The starting design was a 118-residue nanobody (VHH) directed at a Pezizomycotina protein containing a methylated-DNA-[protein]-cysteine S-methyltransferase DNA binding domain.

Target sequence: MPRTDEAEWWFNAVYEAVREIPPGCVTSYGHIALLLGYPKRPRQVGVCLKHLPAEEGEDFFHSGNVPWQRVVNSKGMVSHRGPGSAERQAEALRAEGVEVQSDSMGEFYVDVARYGWFPDRLPSEVLEEDAEEEEEV

Starting design: ELQLVESGGGLVQAGGSLTVSCAASGFIYRRSINHWSRQAPGKERELVATIFFSGLLYYADTVKGRFTISRDNAKNTLYLQMNSLKPEDTAMYYCARTDVLEDGKIYWGQGTQVTVSG

The two are predicted to dock like this:
Amino acid sequence: MPRTDEAEWWFNAVYEAVREIPPGCVTSYGHIALLLGYPKRPRQVGVCLKHLPAEEGEDFFHSGNVPWQRVVNSKGMVSHRGPGSAERQAEALRAEGVEVQSDSMGEFYVDVARYGWFPDRLPSEVLEEDAEEEEEV
Amino acid sequence: ELQLVESGGGLVQAGGSLTVSCAASGFIYRRSINHWSRQAPGKERELVATIFFSGLLYYADTVKGRFTISRDNAKNTLYLQMNSLKPEDTAMYYCARTDVLEDGKIYWGQGTQVTVSG
């Protein structure tokens, strides 16, 4: 069941936006916040992804239908969201064909110049605008 | 200010179909989450269906396969097509819109009554 009260709308908005990131691409927490109209809330995007439910529950959005792995920081570094999370994110990105490098300190990073996705508007927003123009004949 | 007005409710026999509509007027954001809720006498309001801005759909288990939520963004109208209606579907049906650009404020309509006899 999706969240429907005013305190929970942000979680739904973030998860929906993350689902629009193309496979094989990454974007930043700050860019998701910007696309949603709240450029000063990158940390709050991170909170949503940290608390993304596992697939086994009854949650509408979960780790099986939200591509959480496609969000990295602005430098391409994978965040530590909990035990083993950075390793799982790197593995998930590699399964999509995204090259993920690691250093001797155990940090993971992605080449943002190669894999970065930073549109001005969400794809669903562009498609809706085109449909409205066709109906205005 | 955004206003939501439901219409299309009425009396229908069990097994029948009905479409309710929700027209939005006033200031209208392009990125919003739209849903239908219902409240039967003596019961709490329950979420029936949601259409997210991206077109992703949610349905309550009690209506899945029988109800269809849709929207026409050019007309700023939300729809709920209800098929195979049961007496248990009798309720006041409310549309709601959550506006992302107004910090998630929820706008509610006044409701339209659907009564399923039989």
């Amino acid at each position: 069941m999706p969240r429907t009260d005013e305190a929970e709308w942000w979680f739904n908005a973030v998860y929906e936006a993350v689902r629009e990131i193309p496979p094989g691409c990454v974007t930043s927490y700050g860019h998701i916040a910007l696309l949603l109209g709240y450029p000063k809330r990158p940390r709050q995007v991170g909170v949503c992804l940290k608390h993304l439910p596992a697939e086994e529950g009854e949650d509408f959005f979960h780790s099986g239908n939200v591509p959480w792995q496609r969000v990295v920081n602005s430098k391409g570094m994978v965040s530590h969201r909990g035990p083993g999370s950075a390793e799982r994110q790197a593995e998930a990105l590699r399964a999509e064909g995204v090259e993920v490098q690691s250093d001797s300190m155990g940090e993971f990073y992605v080449d943002v110049a190669r894999y970065g996705w930073f549109p001005d508007r969400l794809p669903s927003e562009v498609l809706e605008e085109d449909a409205e123009e066709e109906e205005e004949v | 200010e955004l206003q939501l007005v439901e219409s299309g409710g009425g009396l229908v026999q069990a097994g029948g179909s009905l479409t309710v509509s929700c027209a939005a007027s006033g200031f209208i954001y392009r990125r919003s989450i739209n849903h239908w809720s219902r409240q039967a006498p003596g019961k709490e309001r329950e979420l029936v269906a949601t259409i997210f801005f991206s077109g992703l759909l949610y349905y309550a288990d009690t209506v899945k396969g029988r109800f269809t939520i849709s929207r026409d963004n050019a007309k700023n109208t939300l729809y709920l097509q209800m098929n195979s209606l049961k007496p248990e579907d009798t309720a006041m049906y409310y549309c709601a819109r959550t506006d992302v650009l107004e910090d998630g404020k929820i706008y509610w309509g006044q409701g339209t009554q659907v009564t399923v006899s039989g």

Every structure and binding outcome described here was computed rather than measured. Residues are numbered sequentially along each chain, not by an antibody scheme.

The nanobody sat across the target helix bearing Trp9, Asn12, Glu16 and Glu20. Its CDR2 hydrogen-bonded to target Glu16 and covered a loop patch formed by Pro2, Phe60 and Phe61. CDR3 lay against target Trp9 and Tyr38, while the CDR1 arginines reached toward the target's glutamate-rich C-terminal helix. This design was the first reference, and a variant replaced the reference only by ranking above it.

## Step 1: F52V

With F52V, the binder was predicted to hold the target less tightly. Binder Phe52 had rested against target Pro2, Asn12, Glu16, Phe60 and Phe61. Valine is probably too short to span that patch, though the variant could not be placed reliably. Phe52 stayed.

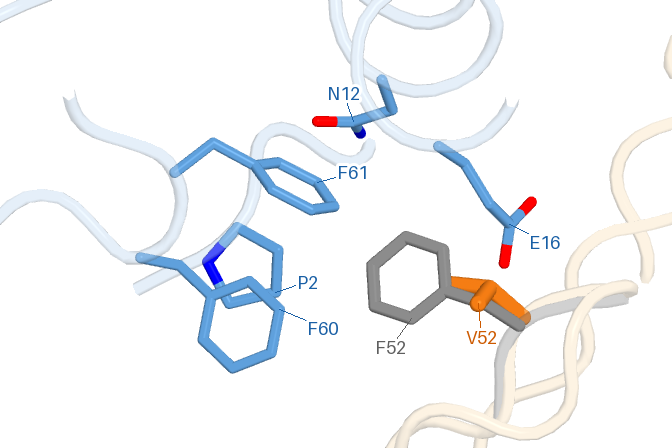
F52V laid onto the earlier pose, with the old side chain in gray, the new in orange, and target Pro2, Asn12, Glu16, Phe60 and Phe61 in blue. The close-ups each come from a single predicted structure, whose polar contacts are dashed; some don't hold up in repeat predictions, and the text doesn't count them.

## Step 2: F52E/Y58T/V100W

In the calculations, F52E/Y58T/V100W weakened binding. Besides the Phe52 ring, the binder gave up Tyr58, which had covered target Met1, Pro2 and Phe60, and the compact Val100 beside target Trp9. A charge against a nonpolar patch is a plausible cost, but no trustworthy pose emerged and the mutations could not be judged separately. None was kept.

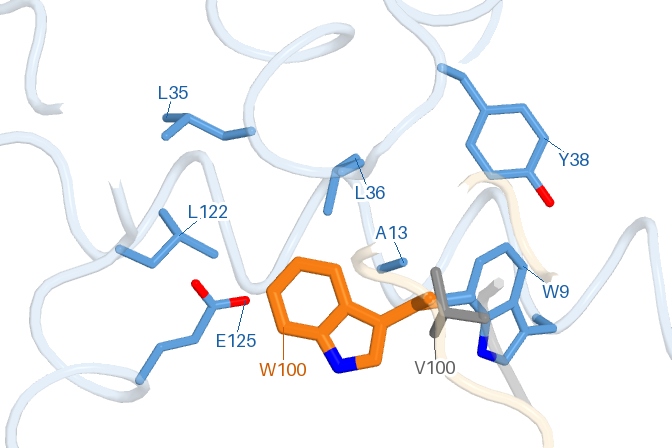
V100W with nearby target residues, including Trp9, Ala13, Leu36 and Tyr38.

## Step 3: F53S/V100I/I106T

Next came F53S/V100I/I106T, and predicted affinity improved. Binder Ser53 kept the backbone hydrogen bond to target Glu16 but lost the ring's packing against Ser124, Glu125 and Glu128. Binder Ile100 still met target Trp9 and Tyr38, and binder Thr106 still touched target Glu6. These contacts did not explain the gain. The triple mutant became the reference.

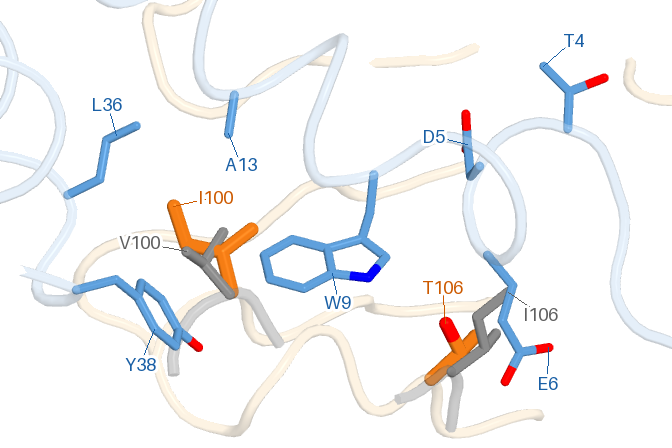
V100I and I106T with target residues including Glu6, Trp9, Ala13 and Tyr38.

## Step 4: I100V

With I100V, the binder was expected to bind about as well as before. Valine preserved the packing on target Trp9 and the backbone hydrogen bond to Tyr38, and also touched Ala13. Contacts gained elsewhere, including a salt bridge from binder Arg31 to target Glu125, brought no net benefit. Either branched aliphatic side chain seemed to suit the site, and the reference kept Ile100.

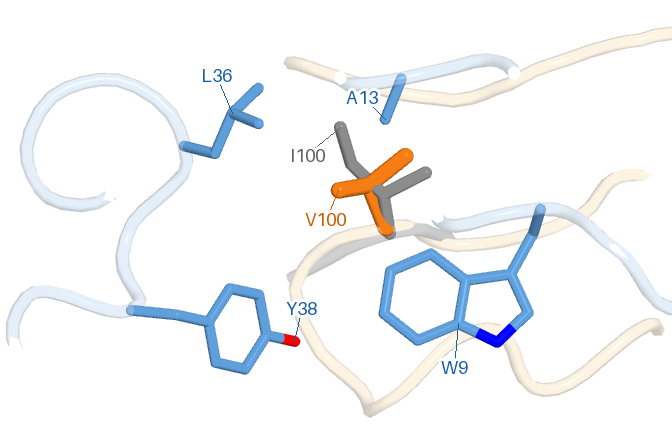
I100V beside target Trp9, Ala13, Leu36 and Tyr38.

## Step 5: R30N

The modelling indicated that R30N weakened binding greatly. In the reference, binder Arg30 formed a salt bridge with target Glu132. Short, neutral asparagine presumably complements that acidic helix less well, although the variant gave no dependable pose to inspect. Arg30 was retained.

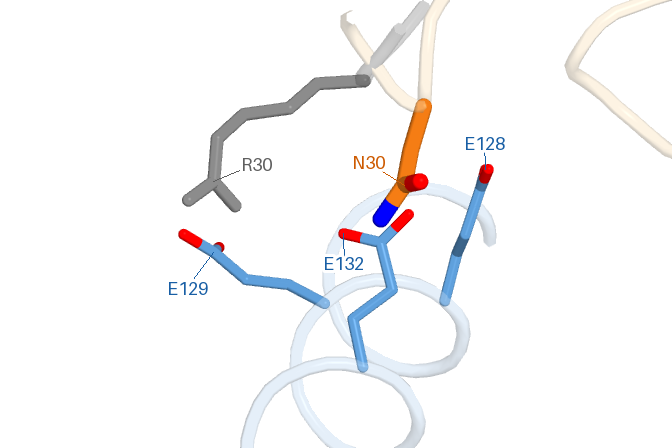
R30N laid onto the earlier pose, near target Glu128, Glu129 and Glu132.

## Step 6: S53F

After S53F, predicted affinity rose sharply. Serine had offered only a backbone hydrogen bond to target Glu16. The restored phenylalanine kept that bond and packed against target Ala13, Glu16, Leu36 and Leu122, a more hydrophobic seat than it had occupied at the start. Binder Arg31 also gained a hydrogen bond to the backbone of target Leu35 and a salt bridge with Glu125.

Burial of the ring probably drove the gain, which suggests that step 3 had succeeded despite F53S. This variant, differing from the start only by V100I/I106T, became the reference.

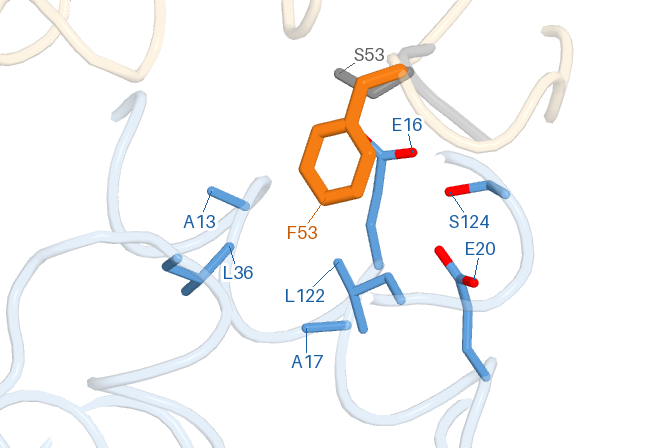
S53F among target residues including Ala13, Glu16, Leu36 and Leu122.

## Step 7: R31D

With R31D, the binder was predicted to bind far less avidly. Binder Arg31 had hydrogen-bonded to the backbone of target Leu35, lain along Leu36 and paired with Glu125. Aspartate would bring a negative charge to an already acidic surface, so repulsion is a reasonable inference. The variant found no convincing placement and was dropped.

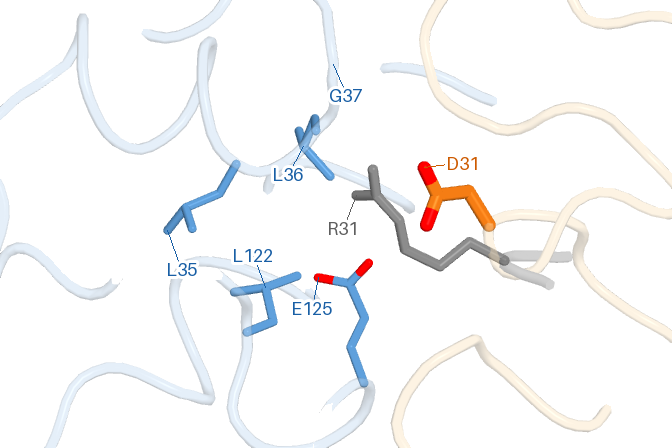
R31D laid onto the earlier pose, near target Leu35, Leu36, Gly37, Leu122 and Glu125.

## Step 8: R30Y/F52L/D103F

In the calculations, R30Y/F52L/D103F weakened binding severely. Binder Tyr30 replaced the salt bridge to target Glu132 with packing and a hydrogen bond, and binder Leu52 no longer reached target Asn12. Binder Phe103 kept its backbone hydrogen bonds and leaned on target Tyr38, but forfeited the salt bridge to Arg41. The lost charge pairs may have outweighed the new packing, though no single mutation could be blamed. The reference stood.

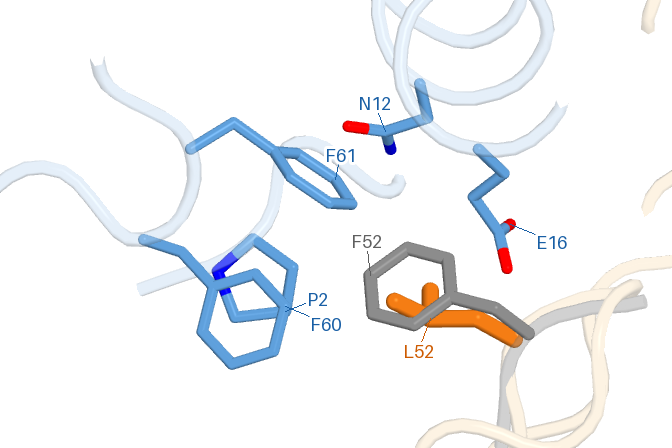
F52L with target Pro2, Asn12, Glu16, Phe60 and Phe61.

## Step 9: L56Q

L56Q followed, and predicted affinity fell steeply. Binder Leu56 had nestled against target Arg19, Phe60 and Phe61. A polar amide is likely a poor substitute beside those aromatic rings, but the modelled complex was too uncertain to show it. Leu56 stayed.

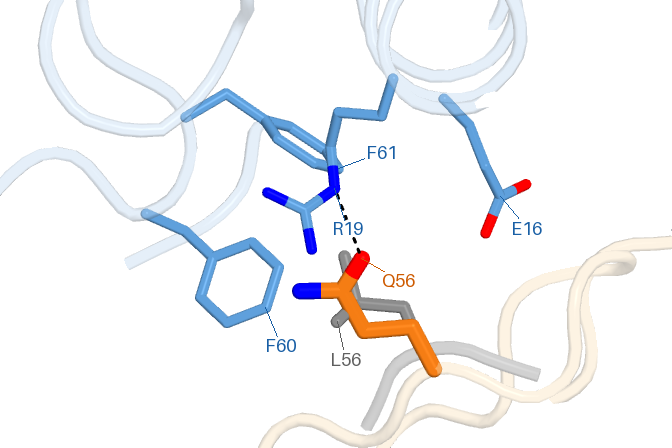
L56Q with target Glu16, Arg19, Phe60 and Phe61.

## Step 10: F53L/L57T/Y58K

With F53L/L57T/Y58K, the binder was expected to bind much more weakly. Binder Leu53 held the backbone hydrogen bond to target Glu16 but lost the ring's packing. Binder Lys58 touched target Phe60 without covering Met1 and Pro2, while position 57 only grazed Phe60 before and after. Losing the aromatic surfaces seemed the likeliest cause, although their shares could not be separated. All three mutations were discarded.

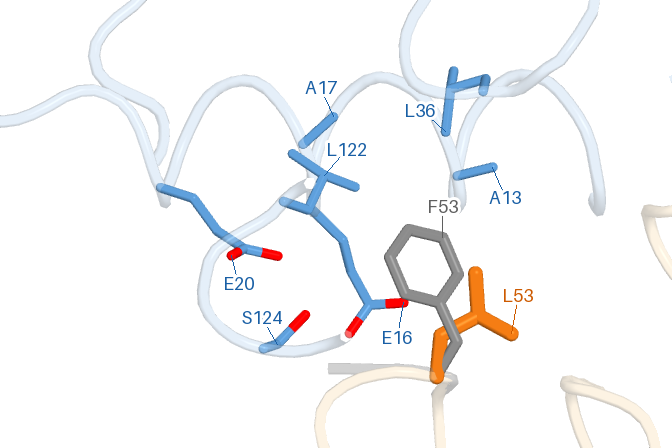
F53L among target residues including Ala13, Glu16, Leu36 and Leu122.

## Step 11: R31N

The modelling showed much weaker binding for R31N. Binder Asn31 still touched target Glu125, but the salt bridge, the hydrogen bond to Leu35 and the packing on Leu36 were gone. Losing arginine's reach and charge was apparently costly even without introducing an acid. The reference was unchanged.

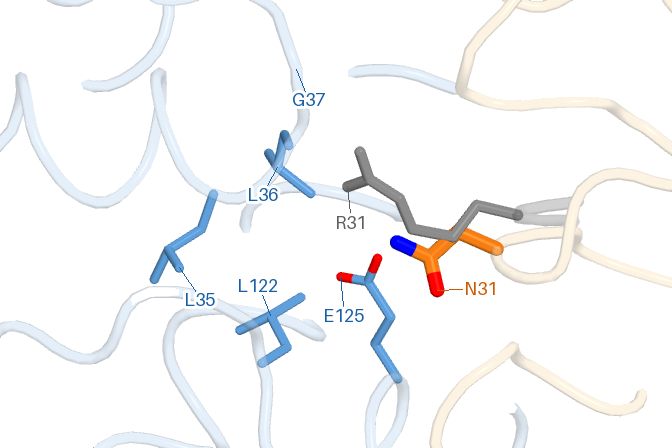
R31N near target Leu35, Leu36, Gly37, Leu122 and Glu125.

## Step 12: R31I

For R31I, predicted affinity was far lower. Isoleucine preserved the packing on target Leu36 and Glu125 but could make neither of arginine's polar interactions. Binder Arg30 picked up a salt bridge to target Glu125, while binder Phe53 lost touch with target Leu36. Nonpolar contact alone seemed insufficient at position 31, and arginine was kept.

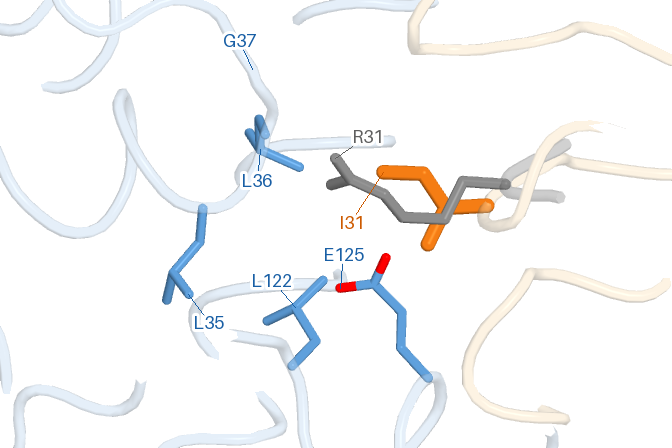
R31I near target Leu35, Leu36, Gly37, Leu122 and Glu125.

## Step 13: R31S

With R31S, the binder was predicted to grip the target far less firmly. Serine is probably too small to bridge target Leu35 and Glu125 as arginine had, and it carries no charge. No reliable pose was obtained, and the variant was set aside.

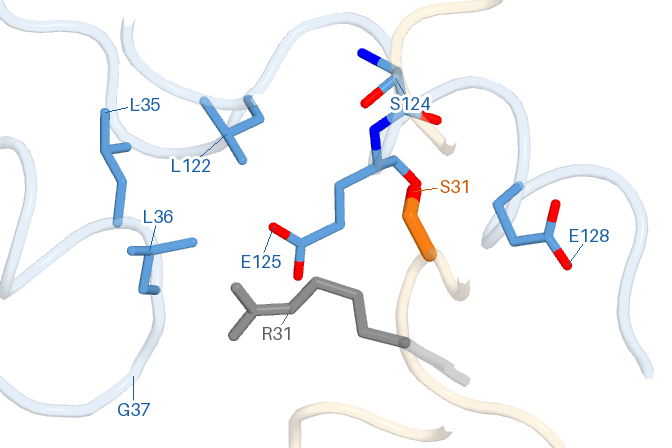
R31S with target residues including Leu35, Leu36, Ser124 and Glu125.

## Step 14: F53I

In the calculations, F53I weakened binding markedly. Binder Phe53 had packed among target Ala13, Glu16, Leu36 and Leu122, whereas the variant's placement was unresolved. Isoleucine is also hydrophobic, so the size and flatness of the ring probably mattered. Phe53 remained.

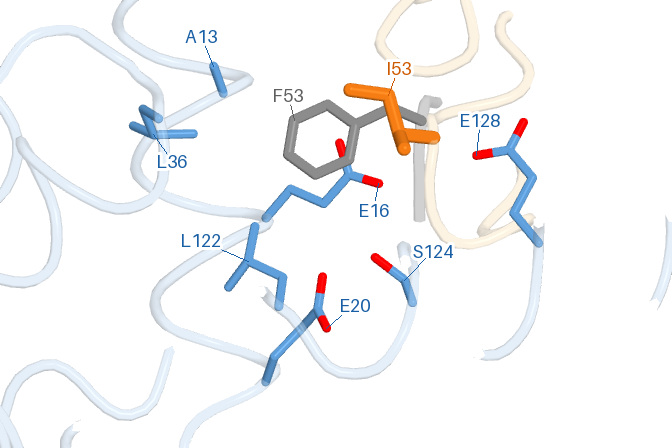
F53I among target residues including Ala13, Glu16, Leu36 and Leu122.

## Step 15: I33W

After I33W, predicted affinity improved. Binder Ile33 had only brushed target Asn12 and Glu16. Tryptophan packed along Trp9, Asn12 and Ala13 of that helix and hydrogen-bonded to Glu16, so the indole probably filled underused space while supplying a donor for the acid.

The surroundings shifted too. Binder Arg31 gained salt bridges to target Glu16 and Glu20 while releasing Leu35, and binder Tyr29 settled against target Glu128. Binder Phe52 and Phe53 gave up target Asn12 and Ala13, respectively, which the indole now covered. The mutation was kept.

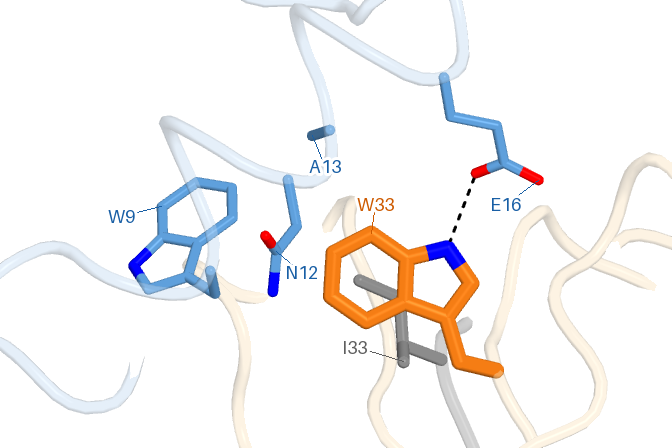
I33W beside target Trp9, Asn12, Ala13 and Glu16.

## What the target asks of a binder

The best design carried I33W/V100I/I106T and was predicted to bind far better than the start, with a confidently modelled interface.

Final design: ELQLVESGGGLVQAGGSLTVSCAASGFIYRRSWNHWSRQAPGKERELVATIFFSGLLYYADTVKGRFTISRDNAKNTLYLQMNSLKPEDTAMYYCARTDILEDGKTYWGQGTQVTVSG

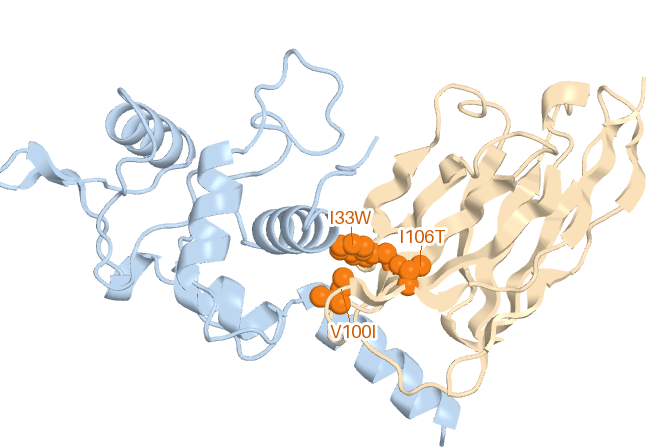
The whole final complex, with the target in pale blue, the binder in pale orange and the side chains that differ from the start as orange spheres.

The predictions favored aromatic binder residues around the target helix bearing Glu16: tryptophan at 33 and phenylalanine at 52 and 53. The exact seat of Phe53 was less certain, since it lay against target Ser124 and Glu125 in the final model. Binder Leu56 and Tyr58 covered the neighboring nonpolar loop patch, although Tyr58 was never changed alone.

For the target's glutamates, the predictions favored long, positive side chains. Binder Arg31 outranked acidic, polar and aliphatic replacements. Arg30 was also preferred, though it was not among the final model's contacts. In CDR3, valine or isoleucine at 100 served against target Trp9, and binder Asp103 paired with target Arg41. The individual contributions of Asp103 and Thr106 were not isolated.

On these predictions, the changes to avoid in the binder are removing either CDR1 arginine, trading the rings at 52 or 53 for smaller side chains, and making position 56 polar.